# Side-chain requirements of a nanobody against a DUF385 protein

The target was a DUF385 domain-containing protein from Streptosporangiaceae, and the sequence used may represent a single domain of it. The binding site brought together several helices, strands bearing largely nonpolar side chains, and the surrounding loops.

Target sequence: MGGVIGRRRPPVVIPSTPWYTRFWLRLFNPLMRAEIRKGAYTRSMENLILLHFTGRKSGRLYEVPVMKQDLGGRVGVLTEAGWRANFRGGMDIEVTDRGVRRPMTARLETDPEALADLAQEILAESGRAGLERLGIVLTVPRDPTRGELTEAVRRHGTGVVFLTPRD

Starting nanobody (VHH) sequence: QVQLQESGGGLVQAGGSLRLSCAASGSNSSFIATGWYRQAPGKQRELVAHSFLDRDTYYADSVKGRFTISRDNAKNTVYLQMNSLKPEDTAVYYCNAALGYSPGRALDYWGQGTQVTVSS

Structure prediction before any mutation:
């Protein structure tokens, strides 16, 4: 019996982003936009892309730097940001990647079961390191169950915006 | 598991130099933001140097001109070159890094710390 009764970490944790990290990322958004548009990437910037879209309710023009991920052969972005709601049911947007602006469709997935299935696929293909790249932390040395992954996604409320080329 | 491991600390005479290293293990993702913090006994942890997308973005006034943050992305390693060391630089130095992220989500990691002691 380890530590204190009733004090047990879940086997799967998706940590929140610390306030100081959010501060630094927000402070440097203009730099990120400039570097993405220039297209002269270093290795640290190779997955950094810029989403261009108009908010459905606000009419506001968004230019949001995000990190693309390879998600089982698909391209996606993990995000908790409120603007992701614009992509429910799909939205045609433009994406600047390495200075090239391309038409794409962005589609939001938030279903914990669907996201748990994706996480299992990534675990099978890339192991525990694959989950770590998605911000999924395993607190036990064994592989997580689908139920444990589902519950972690539900608790955290994360979503994936899938990006597919248009035309 | 991703871990950051600092090295290069130790005892040095005032006026000397040290180079701290911070290597990431358990991941092949590149850093997008890195920082060095320090904590002297009885004091709060303070930011010493910060880098974002290969650009130096901050140095504390107490270290400007003496300390330089740098990185080797091929090795997933961040460095702090510390020159003209003073007894006031004595502290435990911590590496902080963000690996792979999206807005509202970043993978944020801390090292365990390395002691730097500067004798007069």
């Amino acid at each position: 019996m380890g530590g204190v009764i009733g004090r047990r970490r879940p086997p799967v944790v998706i940590p929140s982003t610390p306030w100081y990290t959010r501060f630094w990322l927000r402070l440097f958004n203009p730099l990120m936009r400039a570097e993405i548009r220039k297209g002269a990437y270093t290795r640290s910037m190779e997955n950094l892309i810029l989403l261009h879209f108009t908010g459905r309710k606000s009419g506001r023009l968004y230019e949001v730097p995000v990190m693309k991920q390879d998600l089982g052969g698909r391209v996606g972005v993990l995000t908790e940001a409120g603007w992701r709601a614009n992509f429910r049911g799909g939205m045609d947007i433009e994406v600047t990647d390495r200075g090239v602006r391309r038409p794409m469709t962005a589609r939001l997935e938030t279903d914990p079961e669907a996201l748990a299935d994706l996480a299992q696929e990534i675990l099978a293909e890339s192991g525990r390191a694959g989950l770590e790249r998605l911000g999924i932390v395993l607190t036990v040395p064994r592989d997580p169950t689908r139920g444990e992954l589902t519950e972690a996604v539900r608790r955290h409320g994360t979503g994936v915006v899938f990006l597919t080329p248009r035309d | 598991q991703v871990q950051l491991q600092e090295s290069g600390g130790g005892l040095v005479q005032a006026g000397g130099s040290l180079r701290l290293s911070c290597a990431a293990s358990g991941s092949n993702s590149s850093f997008i933001a890195t920082g060095w913090y320090r904590q002297a006994p009885g004091k709060q942890r303070e930011l010493v140097a910060h880098s974002f997308l290969d650009r130096d973005t901050y140095y504390a006034d107490s270290v400007k001109g003496r300390f330089t943050i740098s990185r080797d992305n091929a090795k997933n390693t961040v460095y702090l070159q510390m020159n003209s060391l003073k007894p006031e630089d004595t502290a435990v130095y911590y590496c902080n890094a963000a690996l792979g992220y999206s807005p509202g989500r970043a993978l944020d990691y801390w090292g365990q710390g390395t002691q730097v002691t500067v004798s007069s």

All structures and changes in binding described here were predicted by computation, and none was measured experimentally. Residues are numbered sequentially along each chain, without an antibody numbering scheme. Each trial introduced mutations into the best nanobody so far, the incumbent, and was compared with it.

## Trial 1: Y101F

Y101F removed the hydroxyl from CDR3 Tyr101, which lay against target Leu25, Met32 and Met67 and shared a backbone hydrogen bond with Met67. The variant was predicted to bind more tightly and became the incumbent. The new ring instead met target Arg133, Leu134 and Gly135, suggesting that a wholly nonpolar side chain settled more readily on this part of the site.

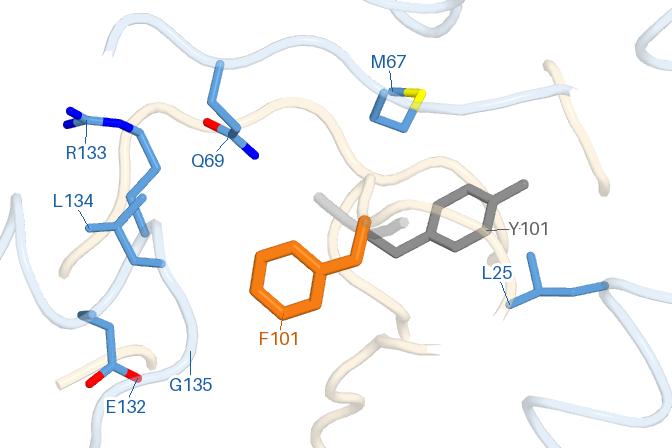
Y101F, with the old side chain in gray, the new one in orange, and target residues including Met67, Arg133 and Leu134 in blue. These views use one predicted model apiece and draw its polar contacts as dashes; only those that persist from model to model count as bonds in the text.

## Trial 2: F52N

In CDR2, Phe52 rested on the helical target residues Leu25, Phe28 and Met32, and F52N exchanged its ring for a small amide. Predicted affinity decreased sharply, and the incumbent stood. No reliable binding arrangement emerged, probably because asparagine could not cover this hydrophobic surface.

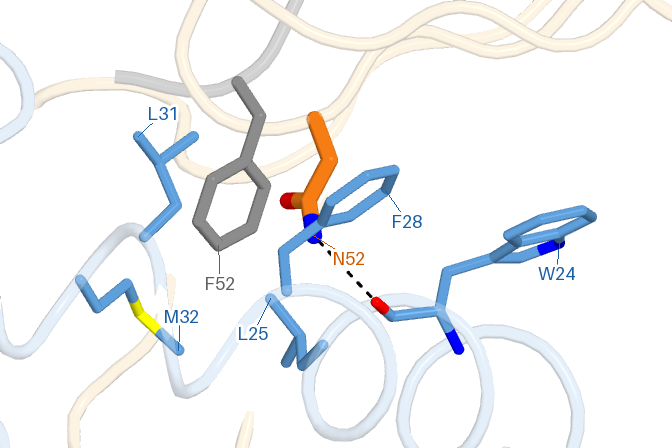
F52N with target Leu25, Phe28 and Met32.

## Trial 3: A106H

A106H enlarged CDR3 Ala106, whose backbone formed a hydrogen bond with target Thr17. This design was predicted to bind more weakly and was set aside. The histidine reached target Thr21, but the Thr17 bond disappeared and contacts around CDR2 shifted. The added packing apparently did not repay the disturbance to the loop.

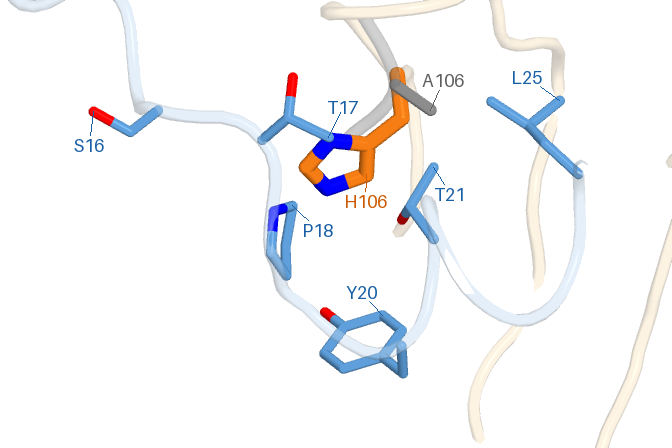
A106H with target Thr17, Pro18 and Thr21.

## Trial 4: G26E/F31L/S102N/L107M

G26E/F31L/S102N/L107M altered two loops. In CDR1, Gly26 and Phe31 only grazed target Ala129 and Ser44, respectively; in CDR3, Ser102 contacted target Val66, and Leu107 contacted target Pro15. Predicted affinity was essentially unchanged, and none of the mutations was kept.

Binder Asn102 formed hydrogen bonds to the backbone of target Met67 and Leu78, while the CDR1 replacements stayed marginal. Binder Met107 lay on target Leu134 and Gly135, which binder Phe101 had left. Gains and losses may have cancelled, although the individual effects could not be separated.

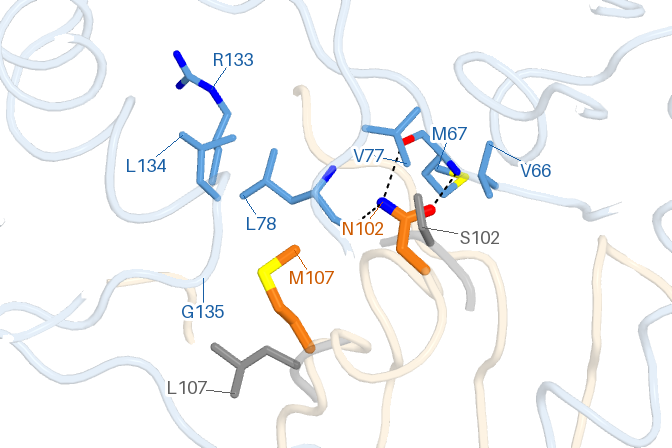
S102N and L107M with target Met67, Leu78, Leu134 and Gly135.

## Trial 5: G104R

CDR3 Gly104 was hydrogen-bonded through its backbone to target Thr17, and G104R gave it a long, cationic side chain. The variant was predicted to bind far more weakly and was discarded. Its placement on the target was uncertain, but crowding or repulsion near target Arg22 offered a plausible explanation.

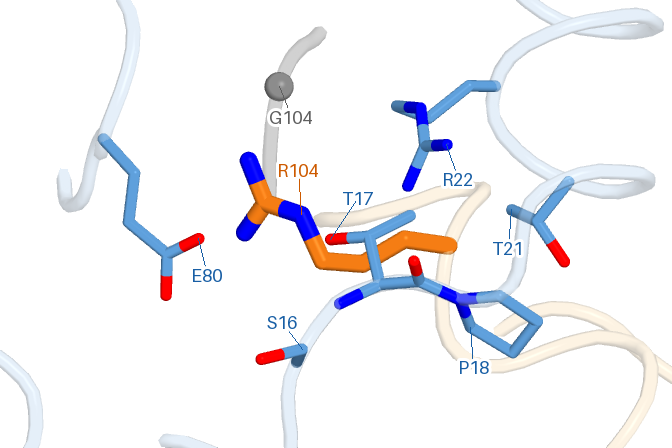
G104R laid onto the earlier design's pose, with target Thr17, Arg22 and Glu80.

## Trial 6: R105E

R105E reversed the charge of CDR3 Arg105. The arginine formed a salt bridge with target Glu80, lay along target Leu78 and Thr79, and donated hydrogen bonds to the target backbone at Pro15, Leu134 and Gly135. A large decrease in predicted affinity left the incumbent in place. No dependable complex was obtained; glutamate cannot donate those bonds and would probably repel target Glu80.

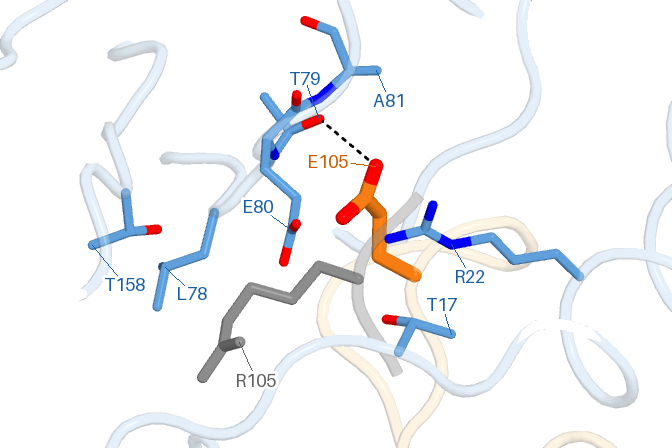
R105E with target Leu78, Thr79 and Glu80.

## Trial 7: G26W

G26W placed an indole on CDR1 Gly26, which had only glancing contact with target Ala129. Predicted binding stayed about the same, so glycine was retained. The tryptophan leaned on target Arg133, while packing was lost between binder Gln1 and target Glu132 and between binder Phe101 and target Gly135. Extra surface at this edge seemed to bring no net benefit.

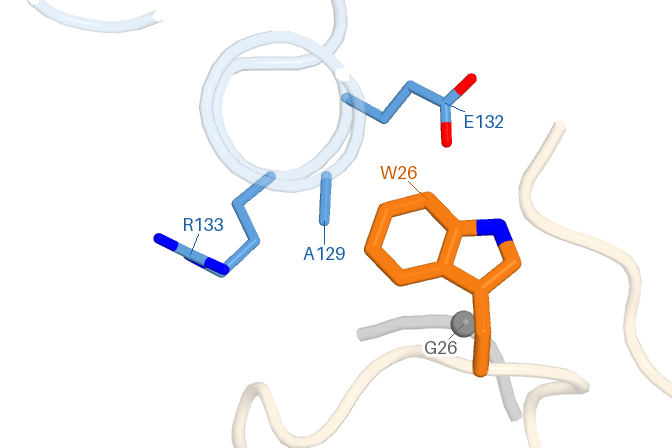
G26W with target Ala129, Glu132 and Arg133.

## Trial 8: S29D/G104D/R105I/A106P

S29D/G104D/R105I/A106P changed CDR1 Ser29, which brushed target Arg133, and a stretch of CDR3. There, the backbones of binder Gly104 and Ala106 bonded to target Thr17, and binder Arg105 engaged target Glu80 and nearby backbone. Predicted affinity decreased greatly, and the set was rejected.

The complex could not be modelled with confidence. Isoleucine could not supply the salt bridge, and proline removes a backbone donor and restricts loop shape. Either could have contributed, but no single mutation could be blamed.

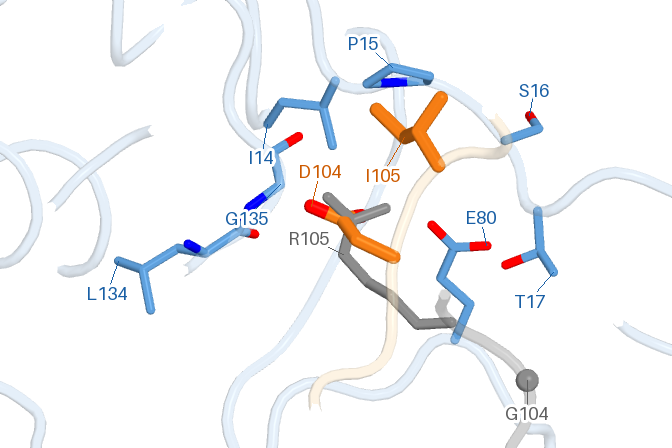
R105I and G104D laid onto the earlier design's pose, with target Pro15, Thr17 and Glu80.

## Trial 9: S29F

S29F made CDR1 Ser29 aromatic where it lightly touched target Arg133. The nanobody was predicted to bind more weakly, and serine stayed. Although the ring settled against that arginine, the backbone hydrogen bond from binder Val2 to target Glu132 was lost, as was contact between binder Phe52 and target Leu25. Accommodating the ring may have shifted the nanobody unfavorably.

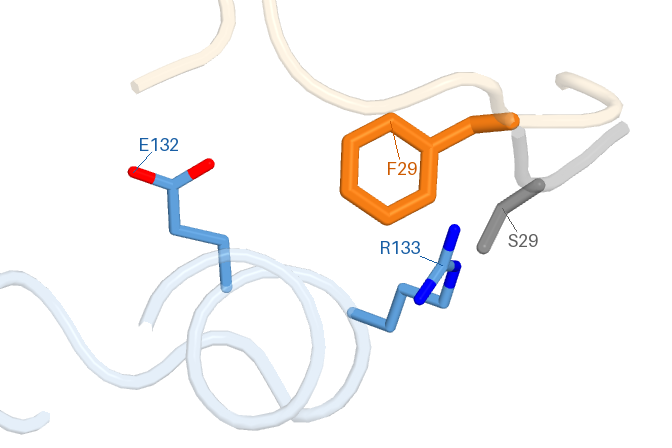
S29F with target Glu132 and Arg133.

## Trial 10: R105F

R105F substituted a neutral ring for binder Arg105, the partner of target Glu80 and of nearby backbone carbonyls. Much weaker binding was predicted, and the mutation was dropped. No well-defined complex resulted. Together with R105E, this suggested that the position depended on arginine's charge and hydrogen bonding, for which bulk was no substitute.

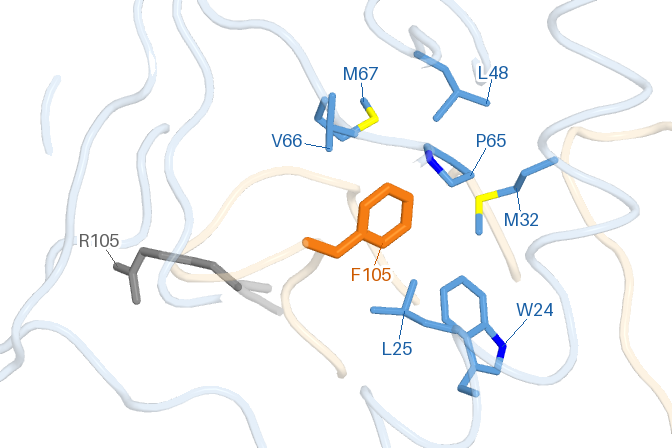
R105F with target Leu25, Met32, Leu48 and Met67.

## Trial 11: L107K

CDR3 Leu107 sat against target Pro15, and L107K introduced a positive charge there. Predicted affinity decreased steeply, so leucine remained. The variant could not be positioned reliably. A likely cause was the cost of stripping water from lysine beside a nonpolar part of the target.

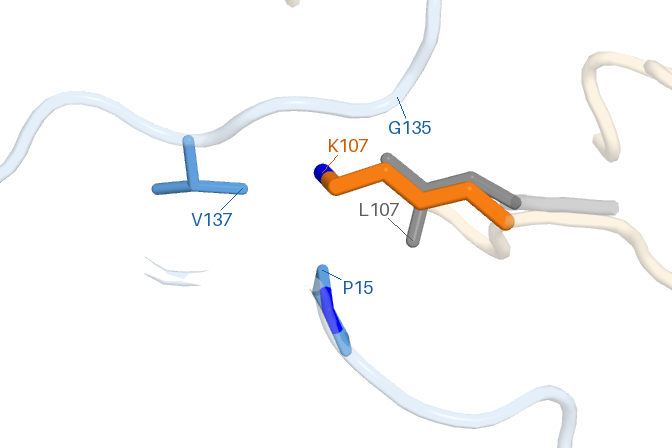
L107K with target Pro15, Gly135 and Val137.

## Trial 12: D108K

D108K reversed the charge of CDR3 Asp108, which contacted target Pro18 and was hydrogen-bonded to target Tyr20. The design was predicted to bind much more weakly and was not carried forward. Its contacts could not be assigned with confidence, but lysine's side chain cannot accept a hydrogen bond as a carboxylate does, which may have mattered beside the target's hydroxyl groups.

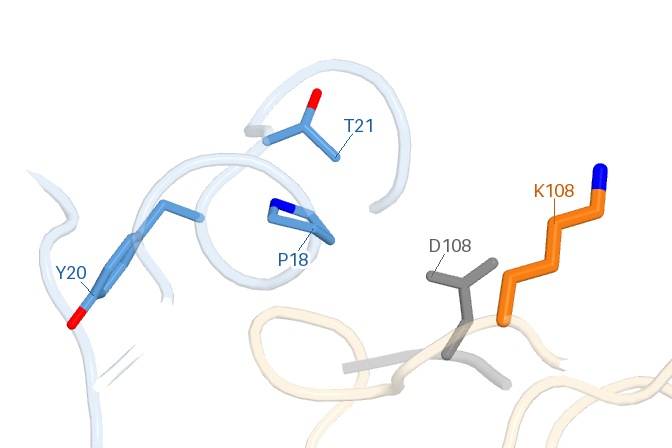
D108K with target Pro18, Tyr20 and Thr21.

## Trial 13: I32L

I32L moved the branch point of CDR1 Ile32, a neighbor of target Met67. There was no appreciable change in predicted affinity, and the incumbent was kept. The leucine left that methionine and only skimmed target Ser44, while binder Ser30 gained contacts with target Arg43 and Ser44, perhaps in compensation.

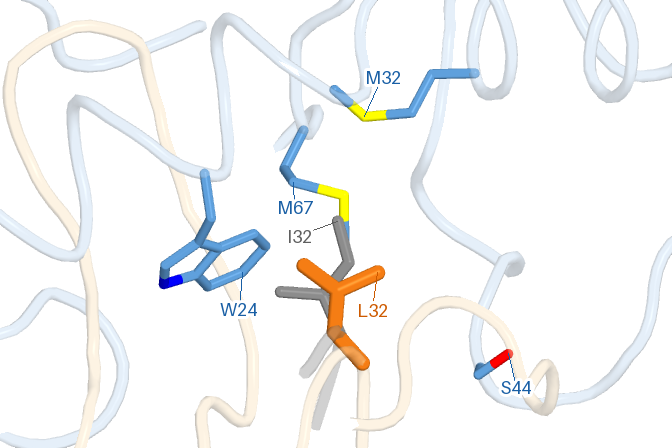
I32L with target Met32, Ser44 and Met67.

## Trial 14: S102H

S102H put an imidazole in place of CDR3 Ser102, which adjoined target Val66. The predicted loss of affinity was large, and serine was retained. No trustworthy structure was obtained. Since asparagine had been tolerated among other mutations, the larger, rigid ring probably exceeded the room beside the target's strands.

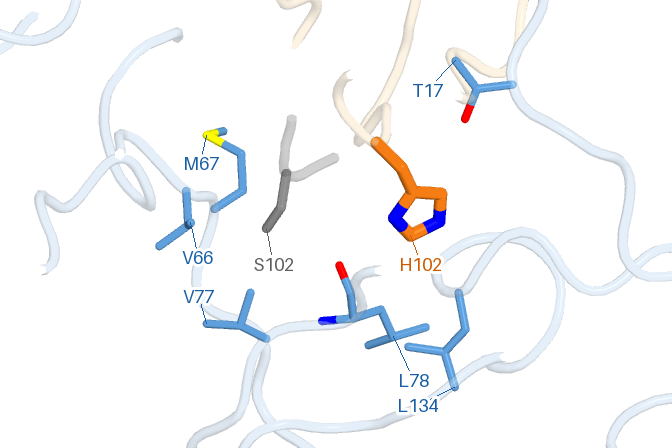
S102H laid onto the earlier design's pose, with target Val66, Met67 and Leu78.

## Trial 15: G100F

G100F added an aromatic side chain to CDR3 Gly100, which scarcely reached target Met67. The variant was predicted to bind far more tightly and became the incumbent, now carrying Y101F/G100F.

The ring nestled among target Leu25, Met32, Leu48, Pro65, Val66 and Met67. It appeared to fill a hydrophobic pocket between helix and strands that glycine had left vacant. This included residues that the binder's original Tyr101 had touched, so the adjacent phenylalanines could now cover separate patches. Burial of this nonpolar surface was the likeliest source of the gain.

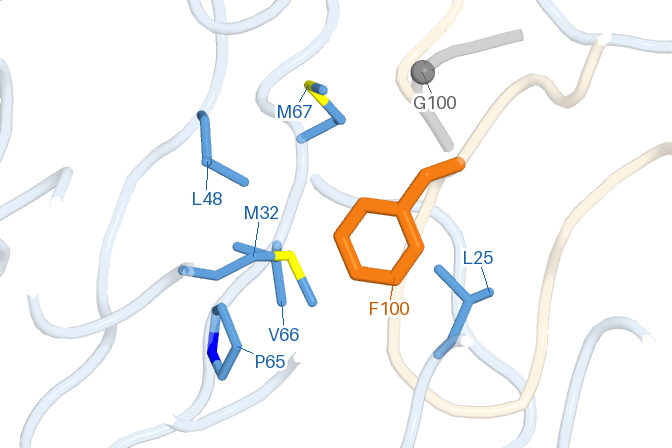
G100F with target Leu25, Met32, Leu48, Pro65, Val66 and Met67.

## Trial 16: L99K

L99K placed a charge on CDR3 Leu99, which had no persistent contact with the target. Predicted affinity held roughly level, and the mutation was not adopted. The lysine made only marginal contact with target Glu132 and formed no salt bridge, probably leaving its charge solvated.

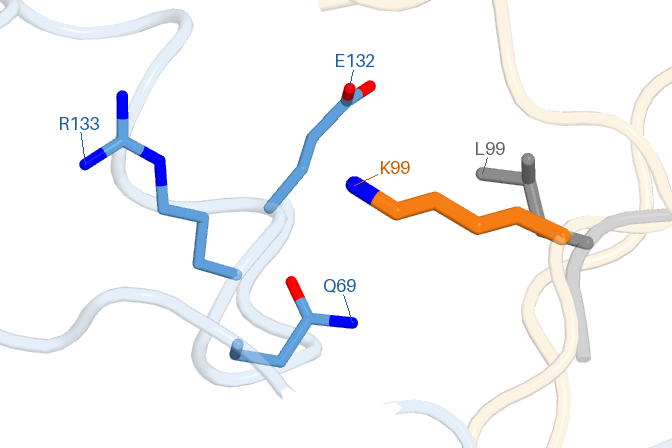
L99K with target Gln69, Glu132 and Arg133.

## Trial 17: D54E/G104D/L107F/D108E

D54E/G104D/L107F/D108E spanned CDR2 and CDR3. Binder Asp54 touched target Thr42, and the backbone of binder Gly104 bonded to target Thr17. Binder Leu107 lay on target Pro15 and Gly135, while binder Asp108 engaged target Pro18 and Tyr20. Predicted affinity increased, and all four mutations passed into the incumbent.

Binder Glu54 reached target Ser44, bonding to both its side chain and its backbone. Binder Asp104 kept the Thr17 bond and added hydrogen bonds to target Thr79 and the backbone of target Glu80 and Ala81, despite the like charge on Glu80. Binder Phe107 preserved the leucine's contacts, and binder Glu108 bonded to target Thr21 instead of Tyr20.

The added hydrogen bonds plausibly helped, but no mutation was tested alone. G104D had also been present in trial 8, which suggested that the loss there depended on the accompanying mutations.

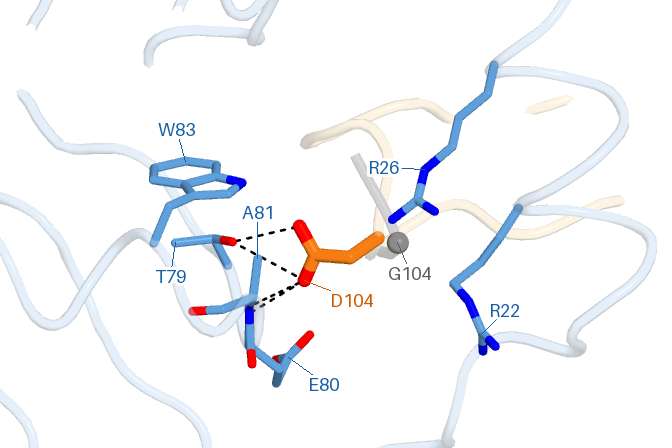
G104D with target Thr79, Glu80 and Ala81.

## Trial 18: S102Y

S102Y enlarged CDR3 Ser102, whose hydroxyl now bonded to the backbone of target Leu78. The variant was predicted to bind far more weakly, and the incumbent stood. As with histidine, no convincing complex emerged, supporting the inference that a ring did not fit here.

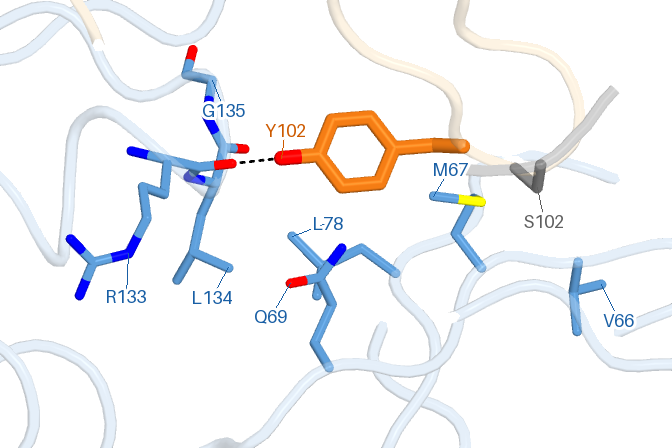
S102Y with target Val66, Met67 and Leu78.

## The resulting design and the target's preferences

The best design carried D54E/G100F/Y101F/G104D/L107F/D108E. It was predicted to bind far more tightly than the starting nanobody, and its interface was modelled with confidence.

Final sequence: QVQLQESGGGLVQAGGSLRLSCAASGSNSSFIATGWYRQAPGKQRELVAHSFLERDTYYADSVKGRFTISRDNAKNTVYLQMNSLKPEDTAVYYCNAALFFSPDRAFEYWGQGTQVTVSS

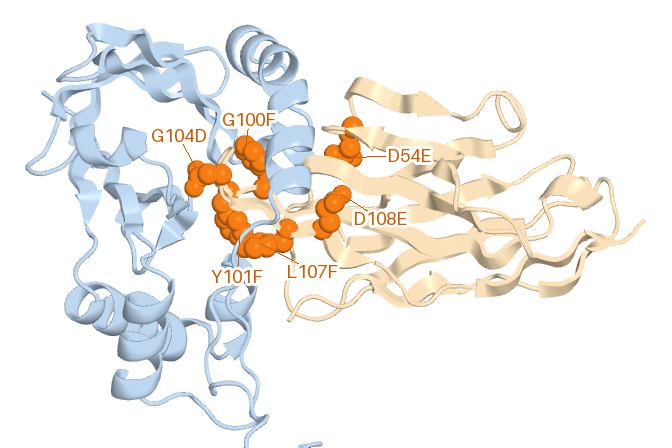
The whole final complex, with the target in pale blue, the binder in pale orange, and side chains that differ from the start as orange spheres.

The predictions favored aromatic coverage of the target's nonpolar surface. Binder Phe100, the largest isolated gain, occupied the pocket around target Met32, Leu48 and Met67. Binder Phe101 covered target Leu78 and Leu134, and binder Phe52 covered target Phe28 and Met32. Binder position 107 suited a hydrophobic residue: leucine or, within combinations, methionine or phenylalanine.

Around this core, the predictions favored arginine at binder position 105, paired with target Glu80, and small residues at binder positions 102 and 106, bonded to target Leu78 and Thr17. Acidic hydrogen-bond acceptors suited binder positions 54, 104 and 108, although the final choices were supported only as a group. The changes tried in CDR1 and at binder position 99 brought no predicted gain.

On the binder, the predictions argued against rings at 29, 102 or 106, positive charge at 104, 107 or 108, a small polar residue at 52, and loss of the arginine at 105.